Researcher: The target is a bacterial anti-sigma factor antagonist: MNVQERTYDDIVLIKLDIDRATIKDAEQLKKIFYAKIEQGFKKVIIDLSKVDFIDSTFLGVLVSALKRTINQGGDLKLVGLRQNVRAMFELTRLHRVFEVYTDNNSAINSFK

The starting nanobody, numbered sequentially along its chain, is: ELQLVESGGGLVQAGGSLTVSCAASGRLSDYYNLAWSRQAPGKERELVAGISNDGSTSYADTVKGRFTISRDNAKNTLYLQMNSLKPEDTAMYYCAAVDLRLVFEGKIPIYWGQGTQVTVSG

In silico complex, binder last:
């Protein structure tokens, strides 16, 4: 799974450079996310702007990651839900659970 | 465990209409969100229409104005009325159901049917 990571002060941004996010990608995202938690990050942005497909396993990892960051006094926010992925969030009602932004700057500024 | 069975697929001429149905083995209640998806050969599965437990609907841009999703909880059935069909609507059509009571349990349980083939010629 191709991933780009950037840090903005105490915010970590994880961009998924993939078009399909499935069970194998979910396991890799989980490893990356927990490594950032171990490093002390509490403000996480996951950029899905290149993702055209997401399955239920990957959604489950996103939900678990959100719960973990909130439990540690932080938050996890999303960037760039393309139409098919947005439809999946709507089907599962997760669009009401996550804060979603259209671009990275908006998501970064939301933590201020 | 909810089981979903699609029916009503077939061959239809471009510009024609077709209704596909999805029968559920258990009670479809007000805690299920329902959807239709489709998958053409070599392409990703695409959600084309959704209907939430409160009755609100959503559609992919490629089918807006042509497709109508509806649910009949008394009959445990989900419908997709497809009008003005185009060759690019050719796909296997799958119904999906999400039990909203189980969201936040980690893995999101989405129930899928086995699909019904819709082929649009012309």

Modeller: All structures and outcomes here are computed predictions, untested by experiment.

Researcher: Should Val103Ile in the binder's CDR3 be avoided?

Modeller: Yes, predicted binding drops. Val103 rests against target Leu94, and the mutant has no reliable pose. Isoleucine adds just one carbon, so space there may be tight.

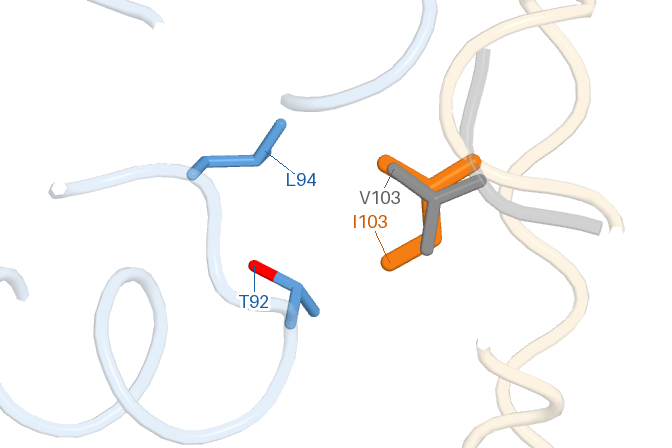
Val103Ile near target Thr92 and Leu94, with the old side chain gray, the new one orange and target residues blue. The close-ups each come from a single predicted structure, whose polar contacts are dashed; the text counts only contacts that most of the models share.

Researcher: Does Leu34Trp with Ala35Phe, in CDR1, leave binding unchanged?

Modeller: No, modelled binding falls sharply. Ala35 sits against target Leu91, which Leu34 only grazes. The mutant cannot be placed confidently. Two large rings may crowd the interface or disturb the fold, but their effects cannot be separated.

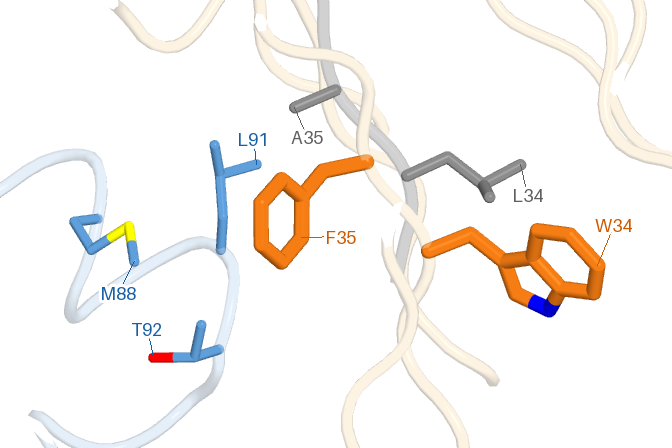
Leu34Trp and Ala35Phe with target Met88, Leu91 and Thr92.

Researcher: Is Asn53Asp in CDR2 with Leu100Asn in CDR3 better, worse or equivalent?

Modeller: A worse binder in the prediction, with an uncertain pose. Both original residues engage target Arg93, Asn53 by a hydrogen bond and Leu100 by packing. Aspartate could complement arginine's charge, but perhaps not enough to offset losing leucine's nonpolar surface.

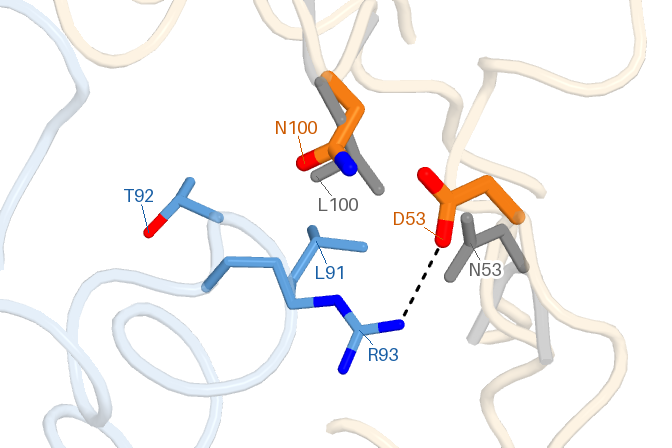
Asn53Asp and Leu100Asn with target Leu91, Thr92 and Arg93.

Researcher: Is it correct that Val98Ile, in CDR3, outperforms the starting design?

Modeller: No, it is predicted to underperform by a wide margin. Val98 nestles against target Leu91 and Thr92. No dependable pose emerges with isoleucine, which suggests a fit too snug for extra bulk.

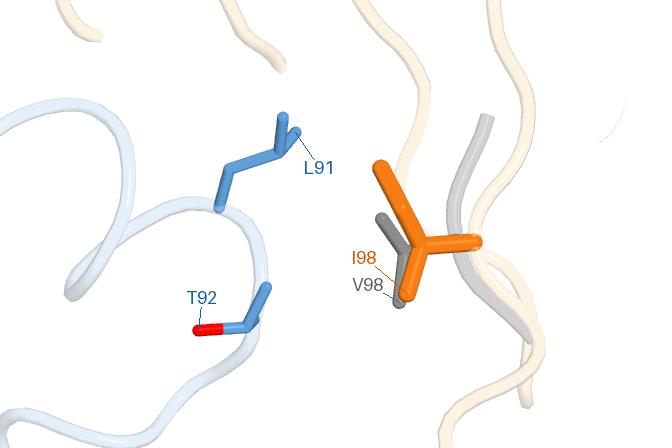
Val98Ile with target Leu91 and Thr92.

Researcher: In the model, does Phe104Leu in CDR3 tighten or loosen the complex?

Modeller: It tightens the modelled complex, and this mutant becomes the working design. The backbone hydrogen bond to target Lys67 survives, while the ring's packing against target Lys67 and Val97 goes. A smaller side chain may settle more easily, but the contacts don't explain the gain.

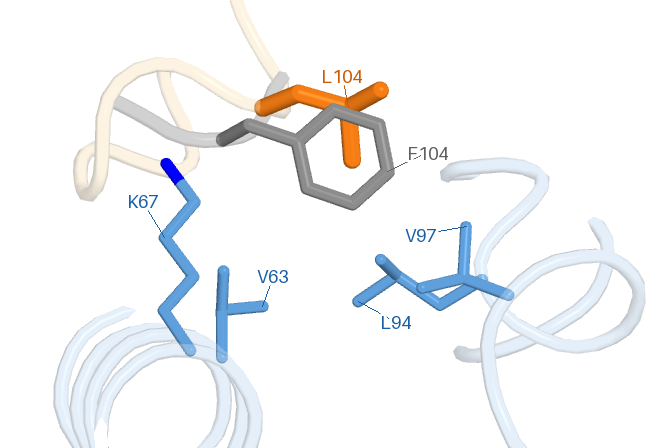
Phe104Leu with target Val63, Lys67, Leu94 and Val97.

Researcher: With Leu104 in place, will the target be bound less tightly after Val98Ile?

Modeller: Yes, much less tightly, the model predicts. Valine still touches target Leu91 and Thr92, and isoleucine again leaves the pose unresolved. The change at 104 apparently makes no room here.

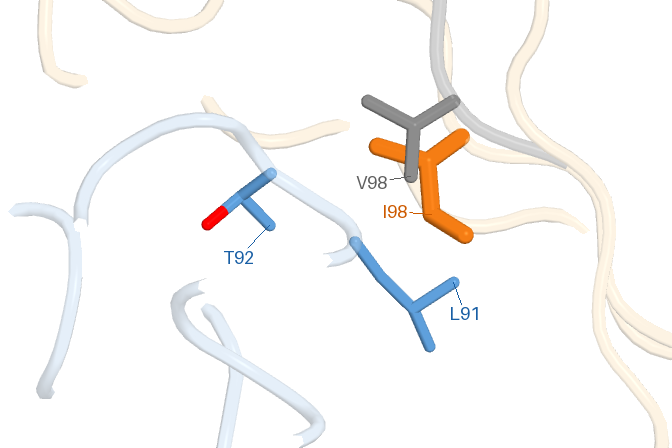
Val98Ile in the Leu104 design, with target Leu91 and Thr92.

Researcher: Should Asn33Tyr in CDR1 with Ile110Asp in CDR3 be avoided?

Modeller: Yes, expected binding drops steeply, and no convincing pose remains. Asn33 touches target Leu91 and hydrogen-bonds to its backbone, while Ile110 lies against target Ser56 and Met88. Tyrosine may be too large for that bonding geometry, and aspartate may bury a charge beside methionine. Either could be responsible.

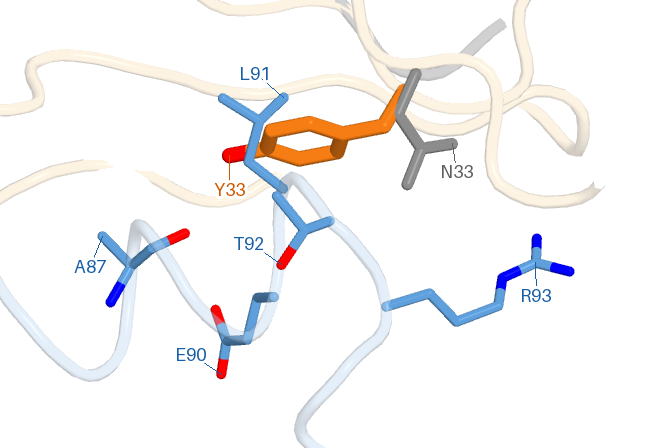
Asn33Tyr laid onto the earlier design's pose, near target Glu90, Leu91 and Arg93.

Researcher: Does Val103Ile leave binding unchanged now that its neighbour is leucine?

Modeller: No, computed binding goes far down. Valine's contact with target Leu94 gives way to an uncertain pose. Isoleucine loses in both backgrounds, strengthening the case for a size limit.

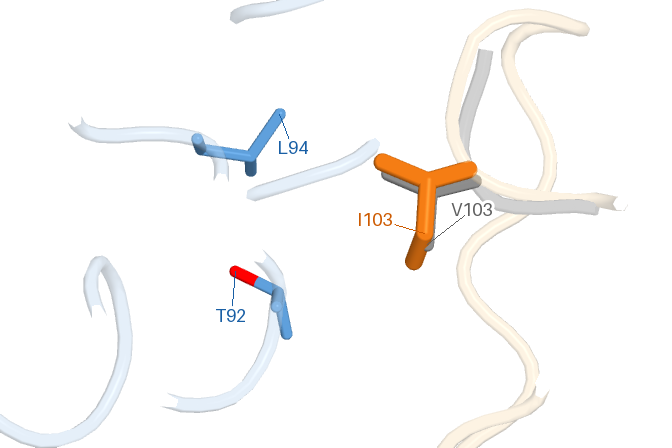
Val103Ile in the Leu104 design, with target Thr92 and Leu94.

Researcher: How does Leu28Ile in CDR1 with Asp54Glu in CDR2 rate: better, worse or equivalent?

Modeller: A better predicted binder, so both mutations join the working design. Asp54 has no stable target contact, whereas Glu54 forms salt bridges with target Arg93 and Arg96. Its extra methylene plausibly brings the charge within reach. Residue 28 makes no lasting contact in either form, so Glu54 is the likelier cause, though no mutant isolates it.

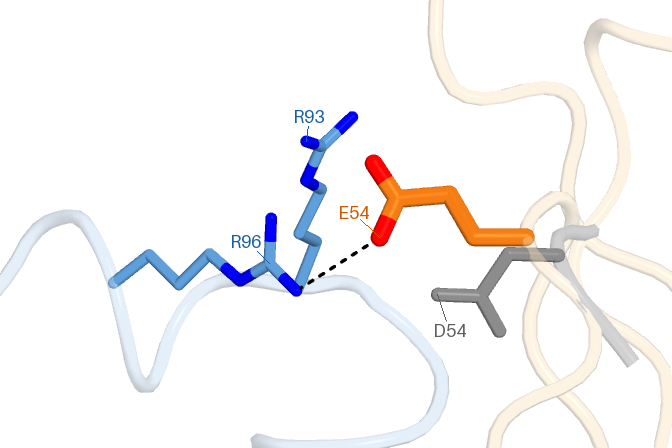
Asp54Glu with target Arg93 and Arg96.

Researcher: Is it fair to say that Glu105Asp with Ile108Asn, both in CDR3, beats the working design?

Modeller: No, it fares far worse in the model. Residue 105 only brushes target Lys67 either way. Ile108 covers target Ser56, Leu59, Gly60 and Thr92, while asparagine offers just a hydrogen bond to Ser56, probably a poor trade for that packing. Elsewhere, binder Asn33 loses its bond to the target's Glu90 backbone and its packing on Leu91, and binder Glu54 loses its bridge to target Arg96.

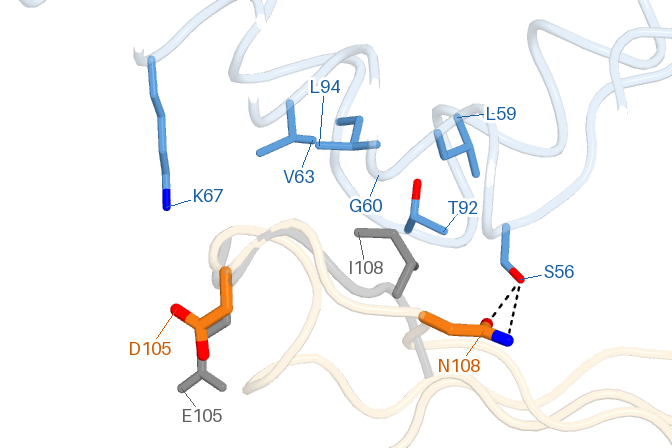
Glu105Asp and Ile108Asn with target Ser56, Leu59, Gly60, Lys67 and Thr92.

Researcher: Does Val103Thr with Ile108Asn tighten or loosen the modelled complex?

Modeller: It loosens it greatly, leaving no trustworthy predicted pose. In the working design, Val103 meets target Thr92 and Leu94, and Ile108 covers the patch around target Leu59. Threonine keeps valine's shape but adds a hydroxyl, so both mutations put polar groups where nonpolar contact seems preferred.

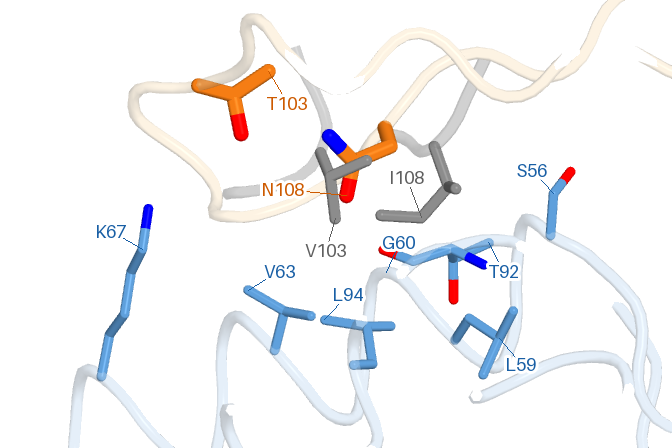
Val103Thr and Ile108Asn laid onto the earlier design's pose, near target Ser56, Leu59, Thr92 and Leu94.

Researcher: Will the target be held less tightly after Val98His?

Modeller: Yes, far less tightly by prediction, with no settled pose. Histidine is larger and more polar than the valine lying against target Leu91 and Thr92. Since nonpolar isoleucine also loses, size is the simplest shared explanation.

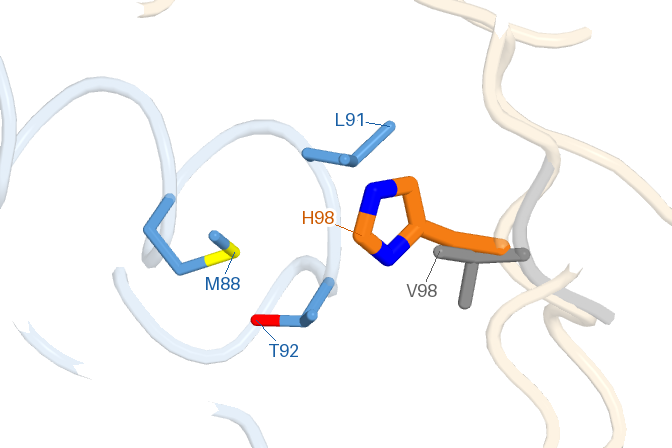
Val98His laid onto the earlier design's pose, near target Met88, Leu91 and Thr92.

Researcher: Should Gly106Thr with Ile108Leu, in CDR3, be avoided?

Modeller: Yes, predicted binding drops. Residue 106 only skims the target around Gly60 and Ser64, before and after. Leu108 keeps the packing on target Leu59 but loses Ser56, Gly60 and Thr92. Isoleucine's branching may fit better, although replacing glycine could also strain the loop.

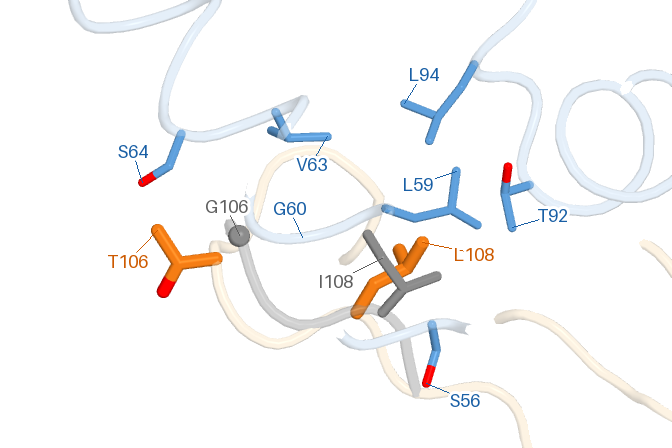
Gly106Thr and Ile108Leu with target Ser56, Leu59, Gly60, Ser64 and Thr92.

Researcher: Does Pro109Lys, in CDR3, leave binding unchanged?

Modeller: No, modelled binding goes up, and Lys109 enters the working design. Neither residue has a persistent target contact, and neighbouring Ile108 even loses its packing on target Thr92. The contacts don't account for the gain, though removing proline might let the loop relax.

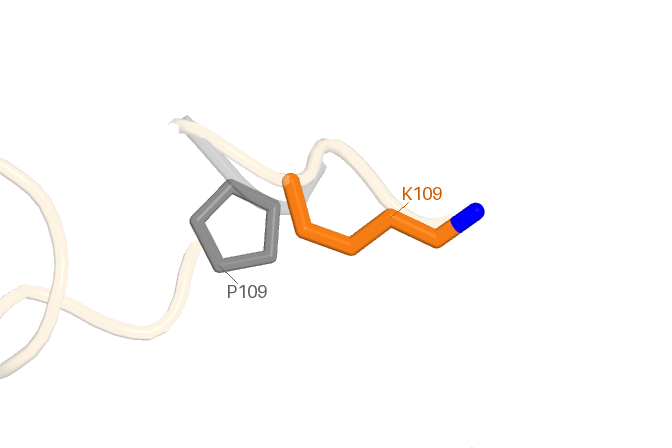
Pro109Lys, with no target residue close enough to be drawn.

Researcher: Does Ile108Gln make a better, worse or equivalent binder?

Modeller: A much worse one, as computed. Isoleucine presses against target Ser56 and Leu59, whereas glutamine hardly touches them or Gly60. Binder Ile110 picks up contact with target Thr92, but that does not compensate. This single mutation supports a need for close nonpolar packing at 108.

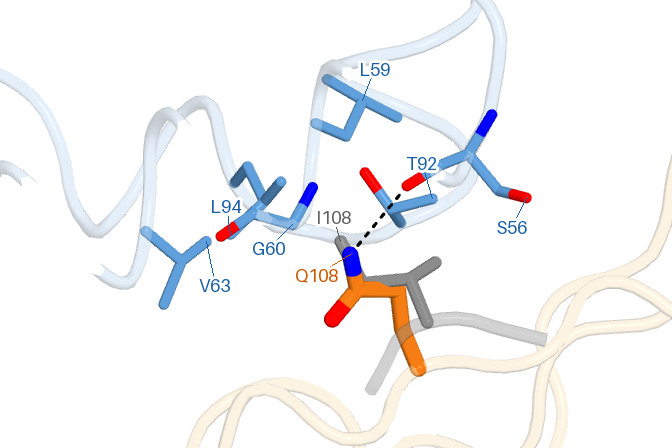
Ile108Gln with target Ser56, Leu59, Gly60 and Thr92.

Researcher: Is it correct that Asn33Arg with Glu54Asp outperforms the working design?

Modeller: No, its predicted binding is far weaker. Arg33 keeps the hydrogen bonds to the backbone of target Glu90 and Leu91, but lies against target Arg93, bringing like charges together. Asp54 gives up the bridge to target Arg96 and scarcely reaches Arg93. Binder Ser52 gains a hydrogen bond to target Arg93, and Ile110 takes over from Ala35 against target Leu91, while framework Glu44 loses its packing and salt bridge with target Arg20. Repulsion and shorter reach may both contribute.

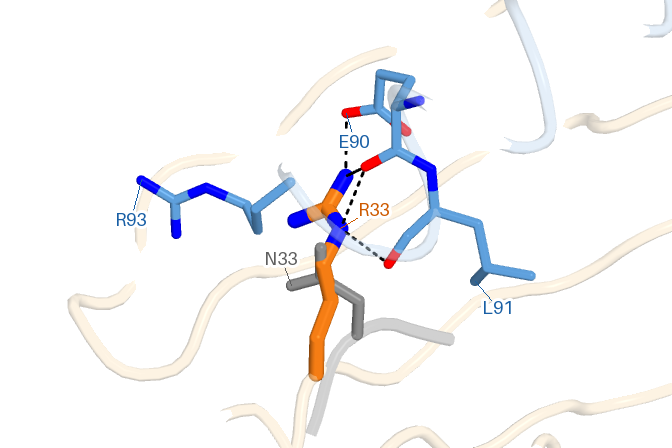
Asn33Arg with target Glu90, Leu91 and Arg93.

Researcher: In the model, does Leu100His tighten or loosen the complex?

Modeller: It loosens the modelled complex greatly. Histidine keeps leucine's packing on target Arg93 and adds a hydrogen bond to it, while binder Asn33 loses its bond to the backbone of target Glu90. These changes hardly explain so large a drop, but leucine may better suit the nonpolar stem of arginine.

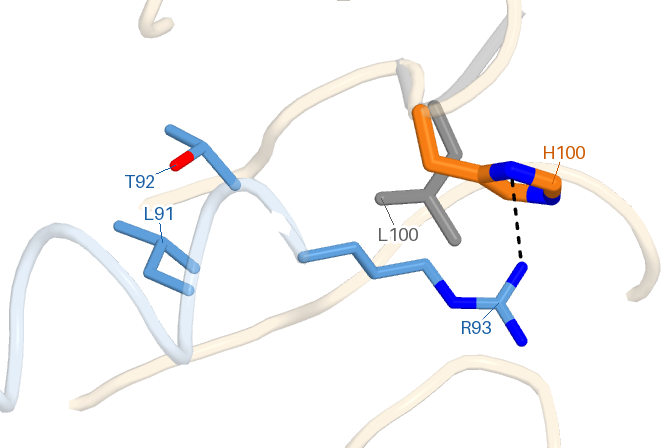
Leu100His with target Leu91, Thr92 and Arg93.

Researcher: Which design is best overall?

Modeller: The one carrying Leu28Ile, Asp54Glu, Phe104Leu and Pro109Lys. It is predicted to bind far better than the start, with moderate confidence in its interface: ELQLVESGGGLVQAGGSLTVSCAASGRISDYYNLAWSRQAPGKERELVAGISNEGSTSYADTVKGRFTISRDNAKNTLYLQMNSLKPEDTAMYYCAAVDLRLVLEGKIKIYWGQGTQVTVSG

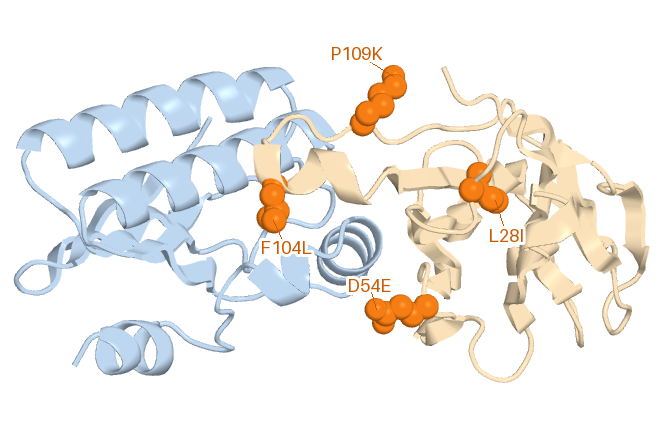
The final complex, with the target pale blue, the binder pale orange and side chains that differ from the start as orange spheres.

Researcher: What does this target want from a binder?

Modeller: The predictions favor closely fitted nonpolar side chains on its helices. Binder Ala35 and Val98 meet target Leu91, Val103 meets target Leu94, Ile108 covers target Ser56 and Leu59, and Ile110 reaches target Met88. Leucine is preferred at 100, against target Arg93, and over phenylalanine at 104, where it touches target Val97 in the final design.

Polar contacts surround that core. Binder Asn33 bonds to the target backbone at Glu90 and Leu91, Asn53 bonds to target Arg93, and position 54 seems to need an acid long enough to reach target Arg96. The framework takes part too, though no mutant probes it: Glu44 pairs with target Arg20, while Arg45, Leu47 and Asp61 line the target helix from Gln83 to Leu91.

The predictions argue against extra bulk at 98 and 103 and polar replacements at 100 and 108, even ones that add a hydrogen bond. Less certainly, because the evidence comes from paired mutations, they disfavor large residues at 33 to 35, positive charge beside target Arg93, and an acid at 110.